User: One lysine, on a helix of an LTXXQ motif family protein from Flavobacteriaceae, sits against much of this nanobody's CDR3 loop. What surrounds it?

Target: MKKIFFSTLFLFAISNVTFAQEKKEADAKTLAKAELNELVAEITLDNSLENGLYMLLVYKHDALAKATSDNERNAVYETMKSKLDGSLTPEQLKKLKSNKKLYENLIK

Starting nanobody: QLQLVESGGGLVQAGGSMRLSCAASGTSSPIWIGWHRQAPGKQRELVAKINIAGTYYDDSVKGRFTISRDNTKNTVYLQMNSLKVEDTAVYYCAALTLDYGSKDYWGQGTQVTVSS

Predicted structure:
């Protein structure tokens, strides 16, 4: 009886962690898509770059959801800034930075 | 992981031409490959870069420099014509990947010296 109860509780715990992970991934994809849609409204991107930036934005939100310190969050911001800035031409980056709110939301 | 190896640098007279090569090897697929340069006492600056959709050139080299890619050799070239003394710098090949955990990749640099 006690061993069967332990197995059932363990399965519930595993299932709950799996459901929470799936919800966080769905939230990250939804947030990333909204951010990408705003970006492509400002900047014309080829398909390869657009897909790469979408996946980068998904990873940003996953990393921020897991971060537990300001140091971890700042490392995410620095990575996003480096990748986003490097993926654009100087002219595209200047146009994007003129929309300060969008630029900050893409990084943070 | 990606390794970048530059070659082709050296000494050239002003008005001359030189071709730099950047051989890329490894498992990563960069979104951009390009050239930066750093003259003594100056910050490193983007010269040119190439992706699947096109090329970008700094205004200071437009019409004189041409970047190209040979996908069969996984090599990017910088053809530099009408060289000026102001083009003297260490030229670095660099590659950008968009994988979240990856760093930017840099070659060791190759010296280009343009004499008058």
């Amino acid at each position: 009886m006690k061993k069967i109860f332990f197995s059932t509780l363990f399965l519930f715990a595993i299932s709950n962690v799996t459901f929470a992970q799936e919800k966080k991934e769905a939230d990250a994809k939804t947030l990333a898509k909204a951010e990408l849609n705003e970006l492509v409204a400002e900047i014309t991107l080829d398909n390869s770059l657009e897909n790469g930036l979408y996946m980068l934005l998904v990873y940003k939100h996953d990393a921020l959801a897991k971060a537990t310190s300001d140091n971890e969050r700042n490392a995410v911001y620095e990575t996003m800034k480096s990748k986003l800035d490097g993926s654009l031409t100087p002219e595209q980056l200047k146009k994007l930075k003129s929309n300060k709110k969008l630029y900050e939301n893409l990084i943070k | 992981q990606l390794q970048l190896v530059e070659s082709g640098g050296g000494l050239v007279q002003a008005g001359g031409s030189m071709r730099l090569s950047c051989a890329a090897s490894g498992t990563s697929s960069p979104i951009w490959i390009g050239w930066h340069r750093q003259a003594p006492g100056k910050q490193r600056e983007l010269v040119a870069k190439i992706n699947i959709a096109g090329t970008y050139y700094d205004d200071s080299v437009k019409g004189r420099f041409t970047i190209s890619r040979d996908n069969t050799k996984n090599t990017v070239y910088l053809q530099m014509n009408s060289l000026k003394v102001e083009d003297t710098a260490v030229y670095y090949c660099a590659a950008l990947t968009l994988d979240y955990g990856s760093k930017d990749y840099w070659g060791q640099g190759t010296q280009v010296t343009v004499s008058s």

Advisor: All structures and binding outcomes here are computed, not measured. The lysine is target K83, numbering each chain sequentially rather than by an antibody scheme. The site is mostly helical, with loop residues at target D46, L88 and T89. All three binder CDRs touch it.

User: True or false: binder mutant K103N would outperform the starting design.

Advisor: False, the two are predicted to tie, so the start stays. Either side chain only grazes target K83, which may explain the tolerance. Binder L98's packing against that lysine and S102's side-chain hydrogen bond to it disappear at no evident cost.

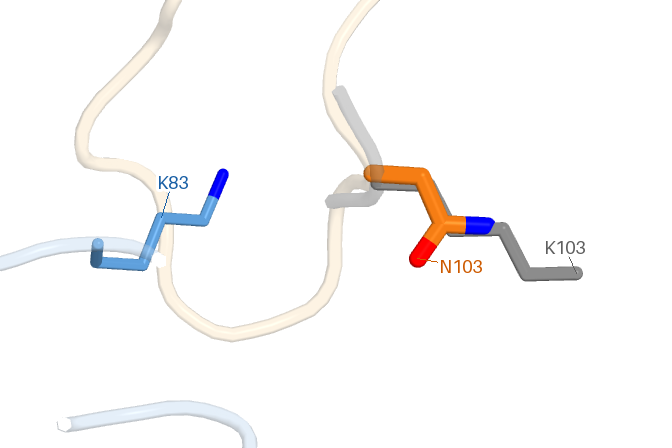
K103N beside target K83, with the old side chain gray, the new one orange and the target blue. Only one of the repeated predictions is pictured each time, with dashes for its possible hydrogen bonds; the text goes by what most predictions agree on, which may be fewer bonds.

User: Is W32H+D99Y harmful or helpful to the complex?

Advisor: Very harmful, by prediction. Binder W32 rests against target S87 and hydrogen-bonds to its backbone, while binder D99 only brushes target K83. The mutant has no reliable placement. Losing the broad indole is a plausible cause, but the mutations aren't separated.

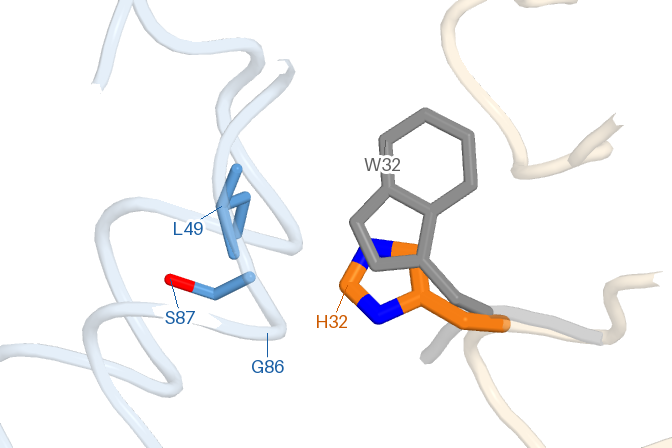
W32H overlaid on the earlier pose, near target L49, G86 and S87.

User: Is A53L an upgrade?

Advisor: No, a predicted downgrade. Binder A53 lies against target D46, and with leucine the binding geometry becomes uncertain. A larger greasy group probably fits poorly beside that carboxylate.

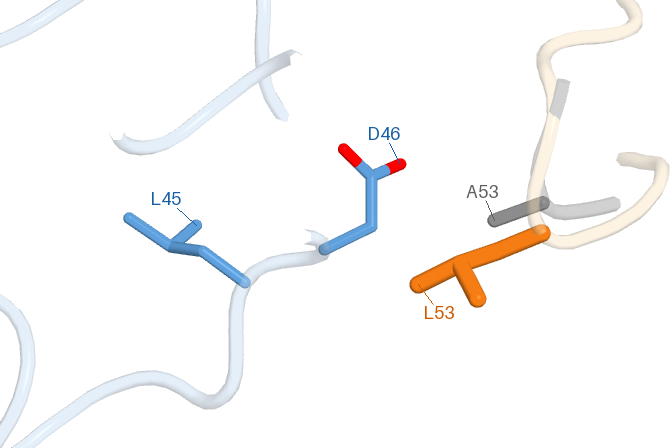
A53L beside target L45 and D46.

User: Is L96Q+K103W neutral as far as binding goes?

Advisor: No, it's predicted to be severely detrimental. Binder L96 covers target K83, G86 and S87, whereas binder K103 is peripheral. No convincing complex emerges, perhaps because glutamine puts a polar amide into a packed spot, though tryptophan's bulk could contribute.

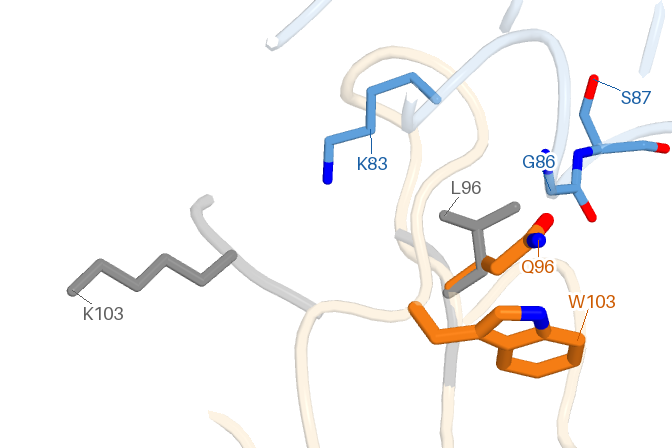
L96Q+K103W overlaid on the earlier pose, near target K83, G86 and S87.

User: True or false: I52V+Y56S would outperform the best design so far.

Advisor: False, it's expected to underperform badly. Binder I52 merely skims target D46 and S48, but binder Y56 lies against target T89 and P90. Aromatic rings pack well on proline, so losing this one is the likelier reason the mutant finds no clear pose.

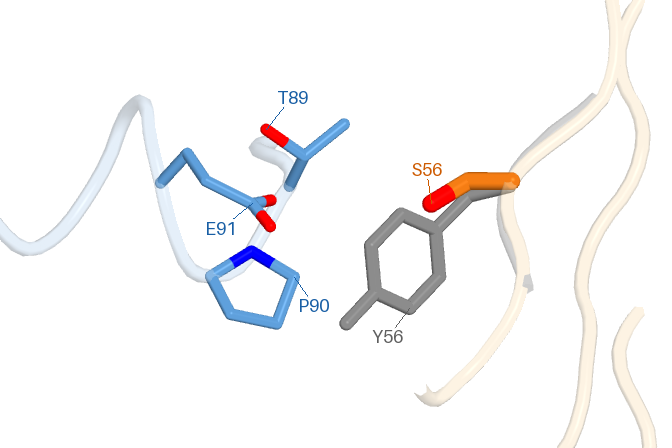
Y56S overlaid on the earlier pose, near target T89, P90 and E91.

User: Is L98D harmful or helpful?

Advisor: Very harmful in the model. Binder L98 nestles against target G52, L53 and K83, and the aspartate mutant has no dependable pose. Glycine leaves a hollow on a helix surface, where burying a charge would probably be costly.

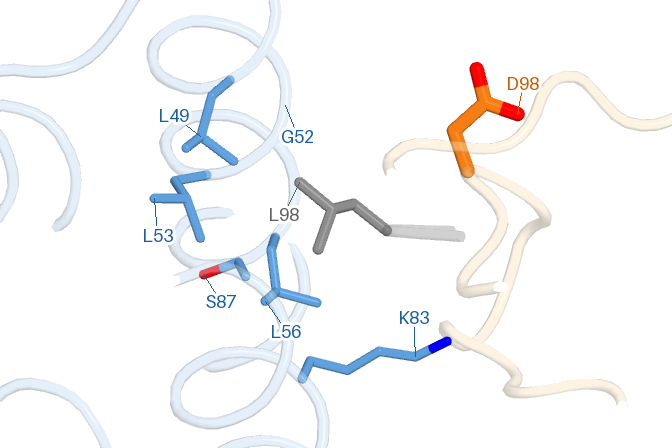
L98D overlaid on the earlier pose, near target G52, L53 and K83.

User: Is L98Y an upgrade?

Advisor: No, a steep predicted downgrade, again without a trustworthy pose. Tyrosine is longer and more rigid than leucine and has a polar tip, so the hollow at target G52 may select for shape as well as greasiness.

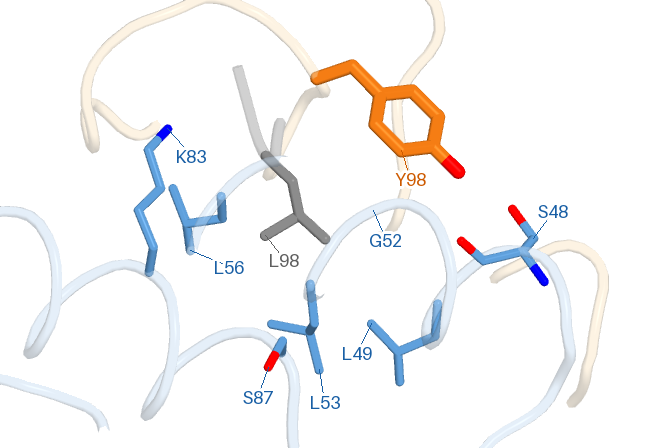
L98Y overlaid on the earlier pose, near target L49, G52 and L56.

User: Is Y56F+Y100L a neutral change?

Advisor: No, it's computed to be highly detrimental, leaving the placement unresolved. Binder position 56 loses only a hydroxyl, whereas position 100 loses the ring that lies along target L56, Y59, A63 and T79. The latter looks more disruptive, though this pair can't establish that.

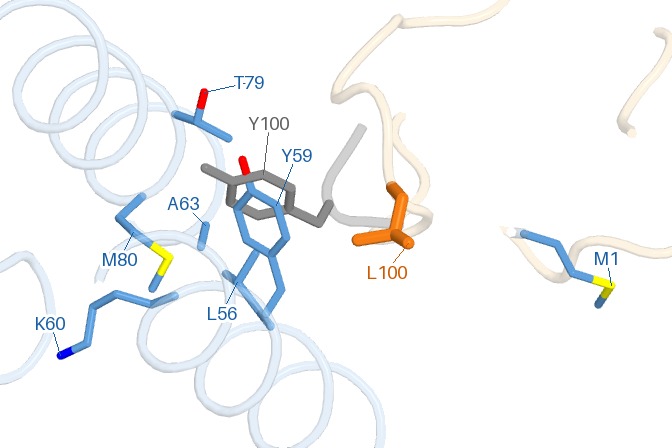
Y100L among target L56, Y59, A63 and T79.

User: True or false: I31Y would outperform the best design so far.

Advisor: True, it's predicted to bind better and is carried forward. Binder I31 hardly reaches target S48 and L49, while tyrosine packs against target D46 and L49 and hydrogen-bonds to D46. A ring with a polar tip seems to suit this mixed patch.

Elsewhere, binder N51 loses its bond to target D46, binder L98 trades target L53 and K83 for L49 and L56, and binder D99 gains a backbone hydrogen bond to target K83.

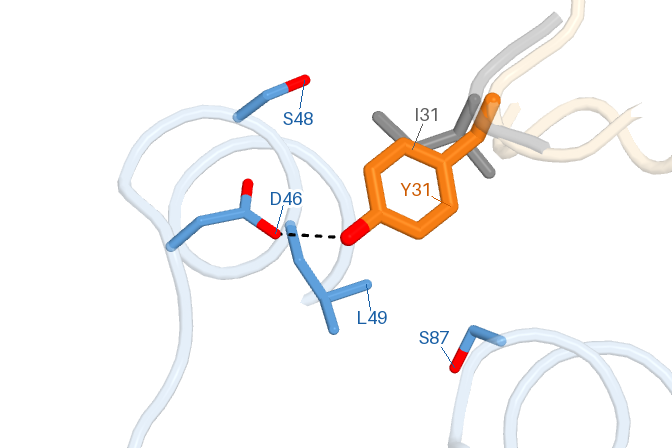
I31Y beside target D46, S48 and L49.

User: On that design, is L98D+D99N harmful or helpful?

Advisor: Strongly harmful, the prediction says, with no settled pose. Binder L98 now sits among target L49, G52 and L56, an unlikely home for a carboxylate. Binder D99 bonds through its backbone, which asparagine retains, so suspicion falls on L98D, already damaging alone.

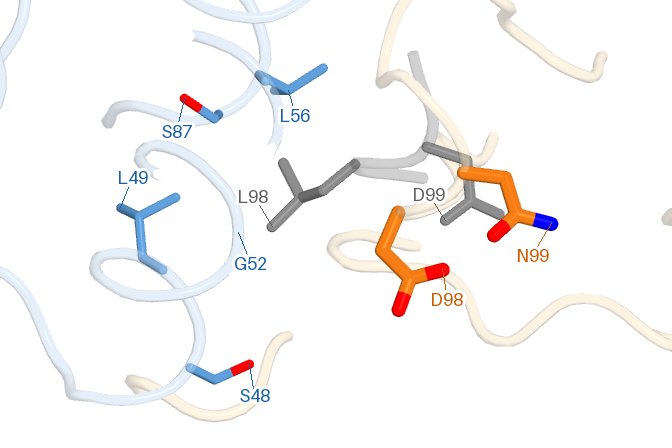
L98D+D99N overlaid on the earlier pose, near target L49, G52 and L56.

User: Is L98F+D104E an upgrade?

Advisor: No, a major downgrade in predicted binding, and the geometry is uncertain. Binder D104 only grazes target S82 and K83. Phenylalanine may overfill the leucine's hollow, as tyrosine seems to, although D104E could share the blame.

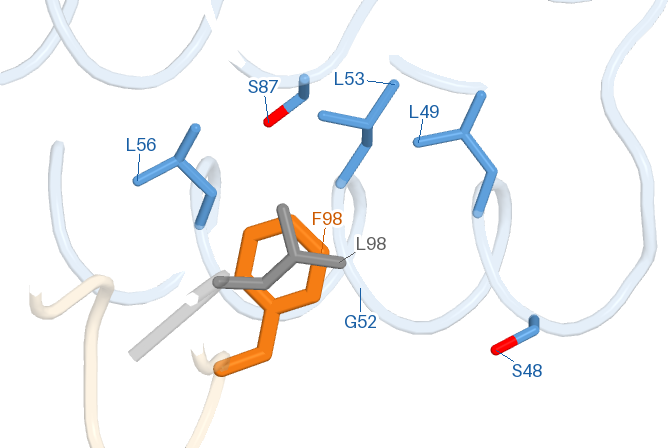
L98F among target L49, G52, L53 and L56.

User: Is Y100F+S102E neutral for binding?

Advisor: No, it's predicted to be beneficial and becomes the best design so far. Binder Y100 touches target L56, Y59, T79 and M80, and phenylalanine adds K60 and V76, perhaps settling closer without the hydroxyl. Binder E102 keeps the backbone hydrogen bond to target K83 but loses serine's side-chain bond. Its negative charge might attract that lysine, so either mutation could be responsible.

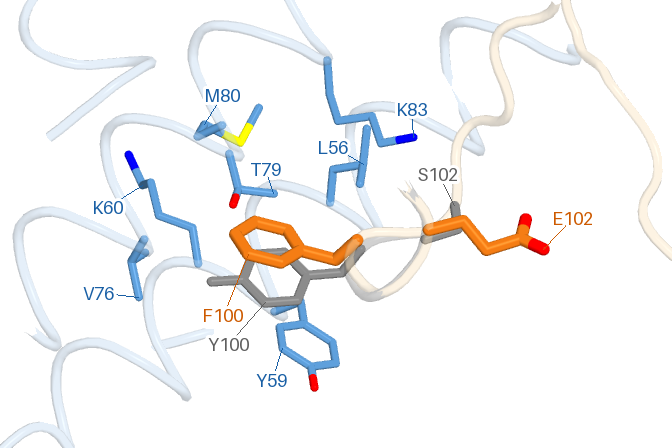
Y100F+S102E with target L56, Y59, K60, V76 and K83.

User: True or false: Y31R+I52H would outperform that design.

Advisor: False, it's predicted to fall far short, with no clear binding mode. Arginine could in principle pair with target D46, but may not reproduce the ring's packing on target L49. Binder I52 has no consistent target contact, though histidine there might disturb CDR2.

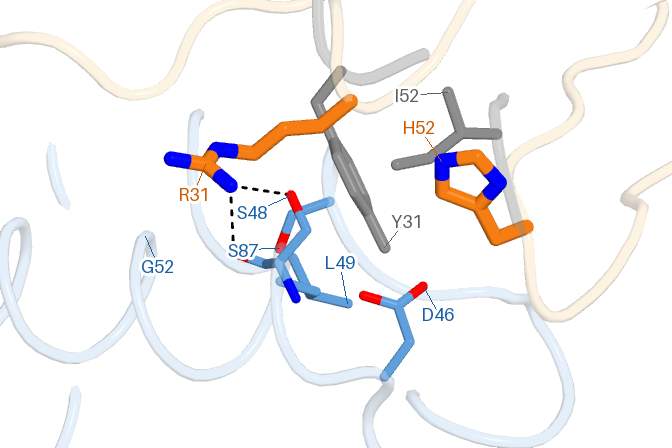
Y31R+I52H near target D46, S48 and L49.

User: Is F100L harmful or helpful?

Advisor: Very harmful to modelled binding. Leucine keeps target L56 and Y59 but loses K60, V76, T79 and M80, and binder L98 slips off target L56. This single mutation suggests that position 100 needs an aromatic ring, with hydrophobicity alone insufficient.

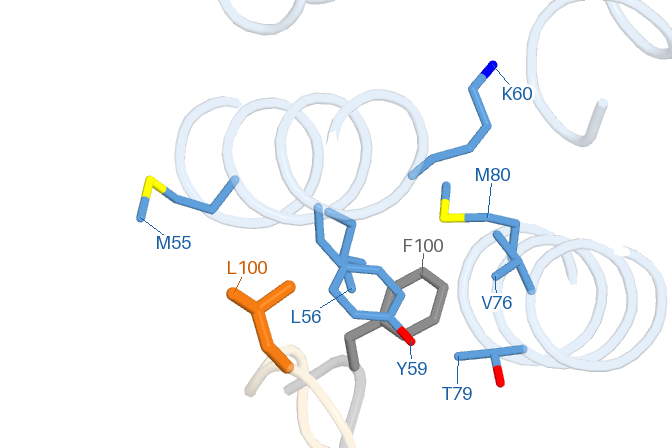
F100L among target L56, Y59, V76 and M80.

User: Is F100Y+G101D an upgrade?

Advisor: Yes, a predicted upgrade, and both mutations are kept. The contacts don't explain it: the restored tyrosine packs only against target Y59, and neither glycine nor aspartate at binder position 101 touches the target consistently. Aspartate might stiffen the loop or complement the target's lysines, but that is conjecture.

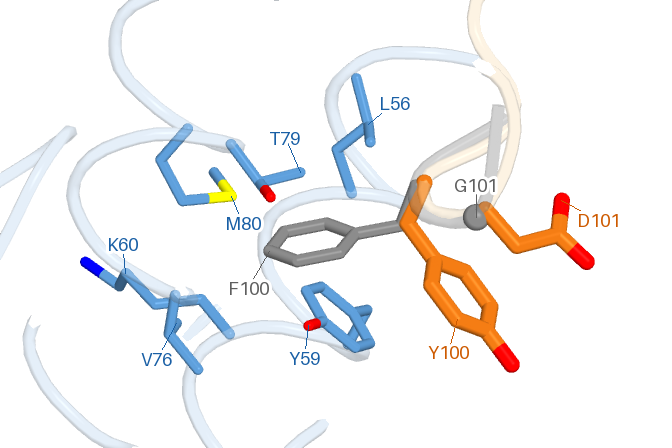
F100Y+G101D near target L56, Y59, K60 and T79.

User: Is Y31K+L96S a neutral change?

Advisor: No, it's expected to be very detrimental, and no credible pose remains. The binder gives up both the ring against target D46 and L49 and the leucine over target G86 and S87. Flexible lysine and small, polar serine probably replace that packing poorly.

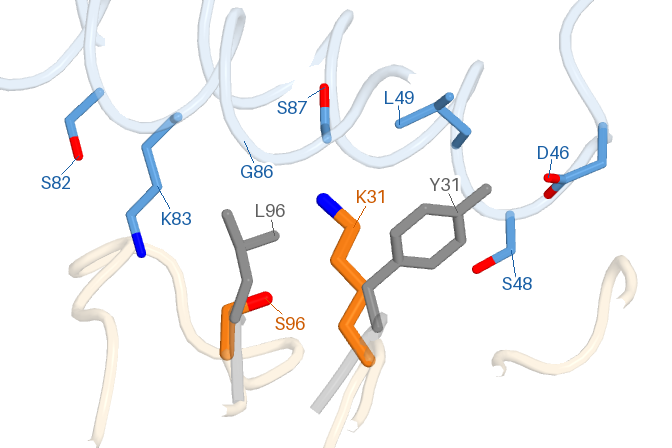
Y31K+L96S overlaid on the earlier pose, near target D46, L49, G86 and S87.

User: True or false: Y31T+K49N would outperform the best design so far.

Advisor: False, it's predicted to do far worse and can't be placed reliably. Binder K49 hydrogen-bonds to the backbone of target G86 and L88, and binder Y31 to target D46. Both replacements can form hydrogen bonds, but may be too short to reach.

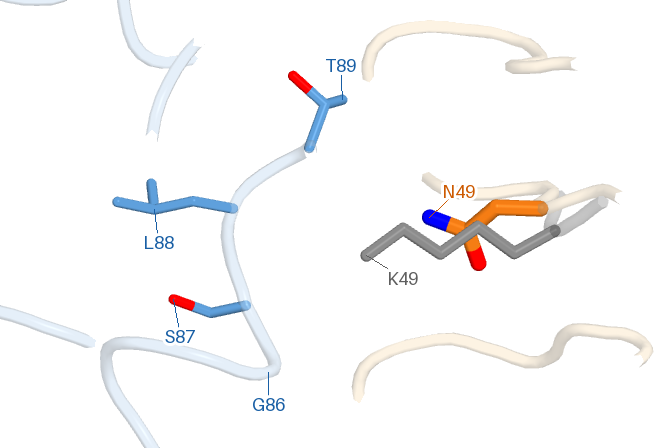
K49N overlaid on the earlier pose, near target G86 and L88.

User: Is L98Q+D99I harmful or helpful?

Advisor: Severely harmful by prediction, with the complex ill-defined. Glutamine would bring an amide to the nonpolar patch at target L49, G52 and L56, while branched isoleucine might distort the binder backbone that bonds to target K83. Their effects can't be separated.

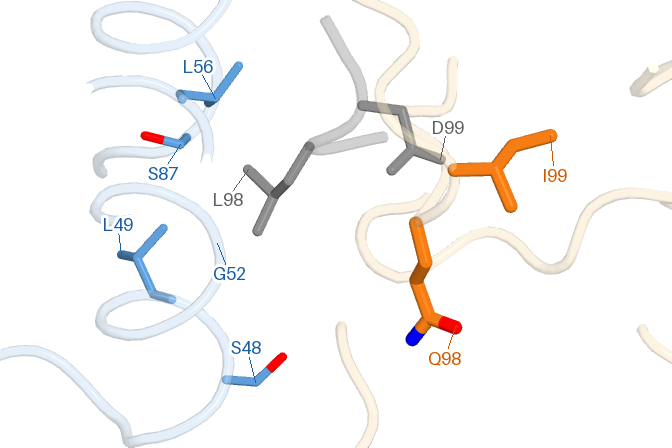
L98Q+D99I overlaid on the earlier pose, near target L49, G52 and L56.

User: Which design comes out best overall?

Advisor: The one carrying I31Y+G101D+S102E, with position 100 back at tyrosine. It is predicted to bind far better than the start, through a confidently modelled interface.

Its sequence: QLQLVESGGGLVQAGGSMRLSCAASGTSSPYWIGWHRQAPGKQRELVAKINIAGTYYDDSVKGRFTISRDNTKNTVYLQMNSLKVEDTAVYYCAALTLDYDEKDYWGQGTQVTVSS

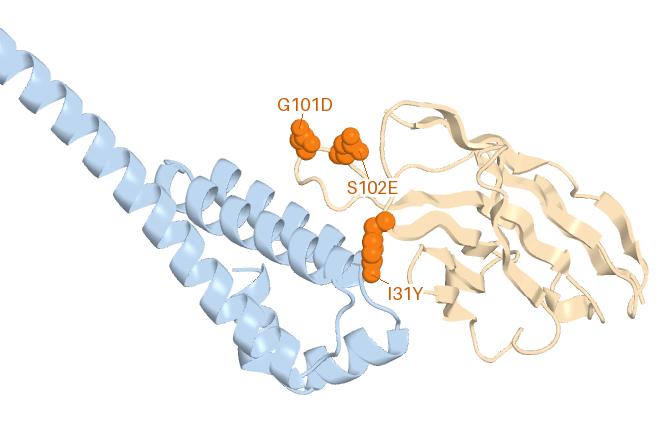
The final complex, with the target pale blue, the binder pale orange and side chains that differ from the start as orange spheres.

User: So what does this target want from a binder?

Advisor: The predictions most directly favor tyrosine at binder position 31 against target D46 and L49, leucine at 98 in the hollow around target G52, an aromatic ring at 100 against target Y59, and small alanine at 53 beside target D46.

They also favor keeping binder W32 and L96 over target S87, binder K49 reaching the backbone of target G86 and L88, and binder Y56 on target T89 and P90, though that evidence comes from paired mutations. The same caution applies to the acidic residues at binder 101 and 102. Target K83 is held mainly by the backbone of binder T97, D99 and E102, so CDR3's shape probably matters too.

The predictions argue against charge or aromatic bulk at binder 98, leucine at 53 or 100, and, less directly, shorter or more polar replacements for the side chains that pack against the target.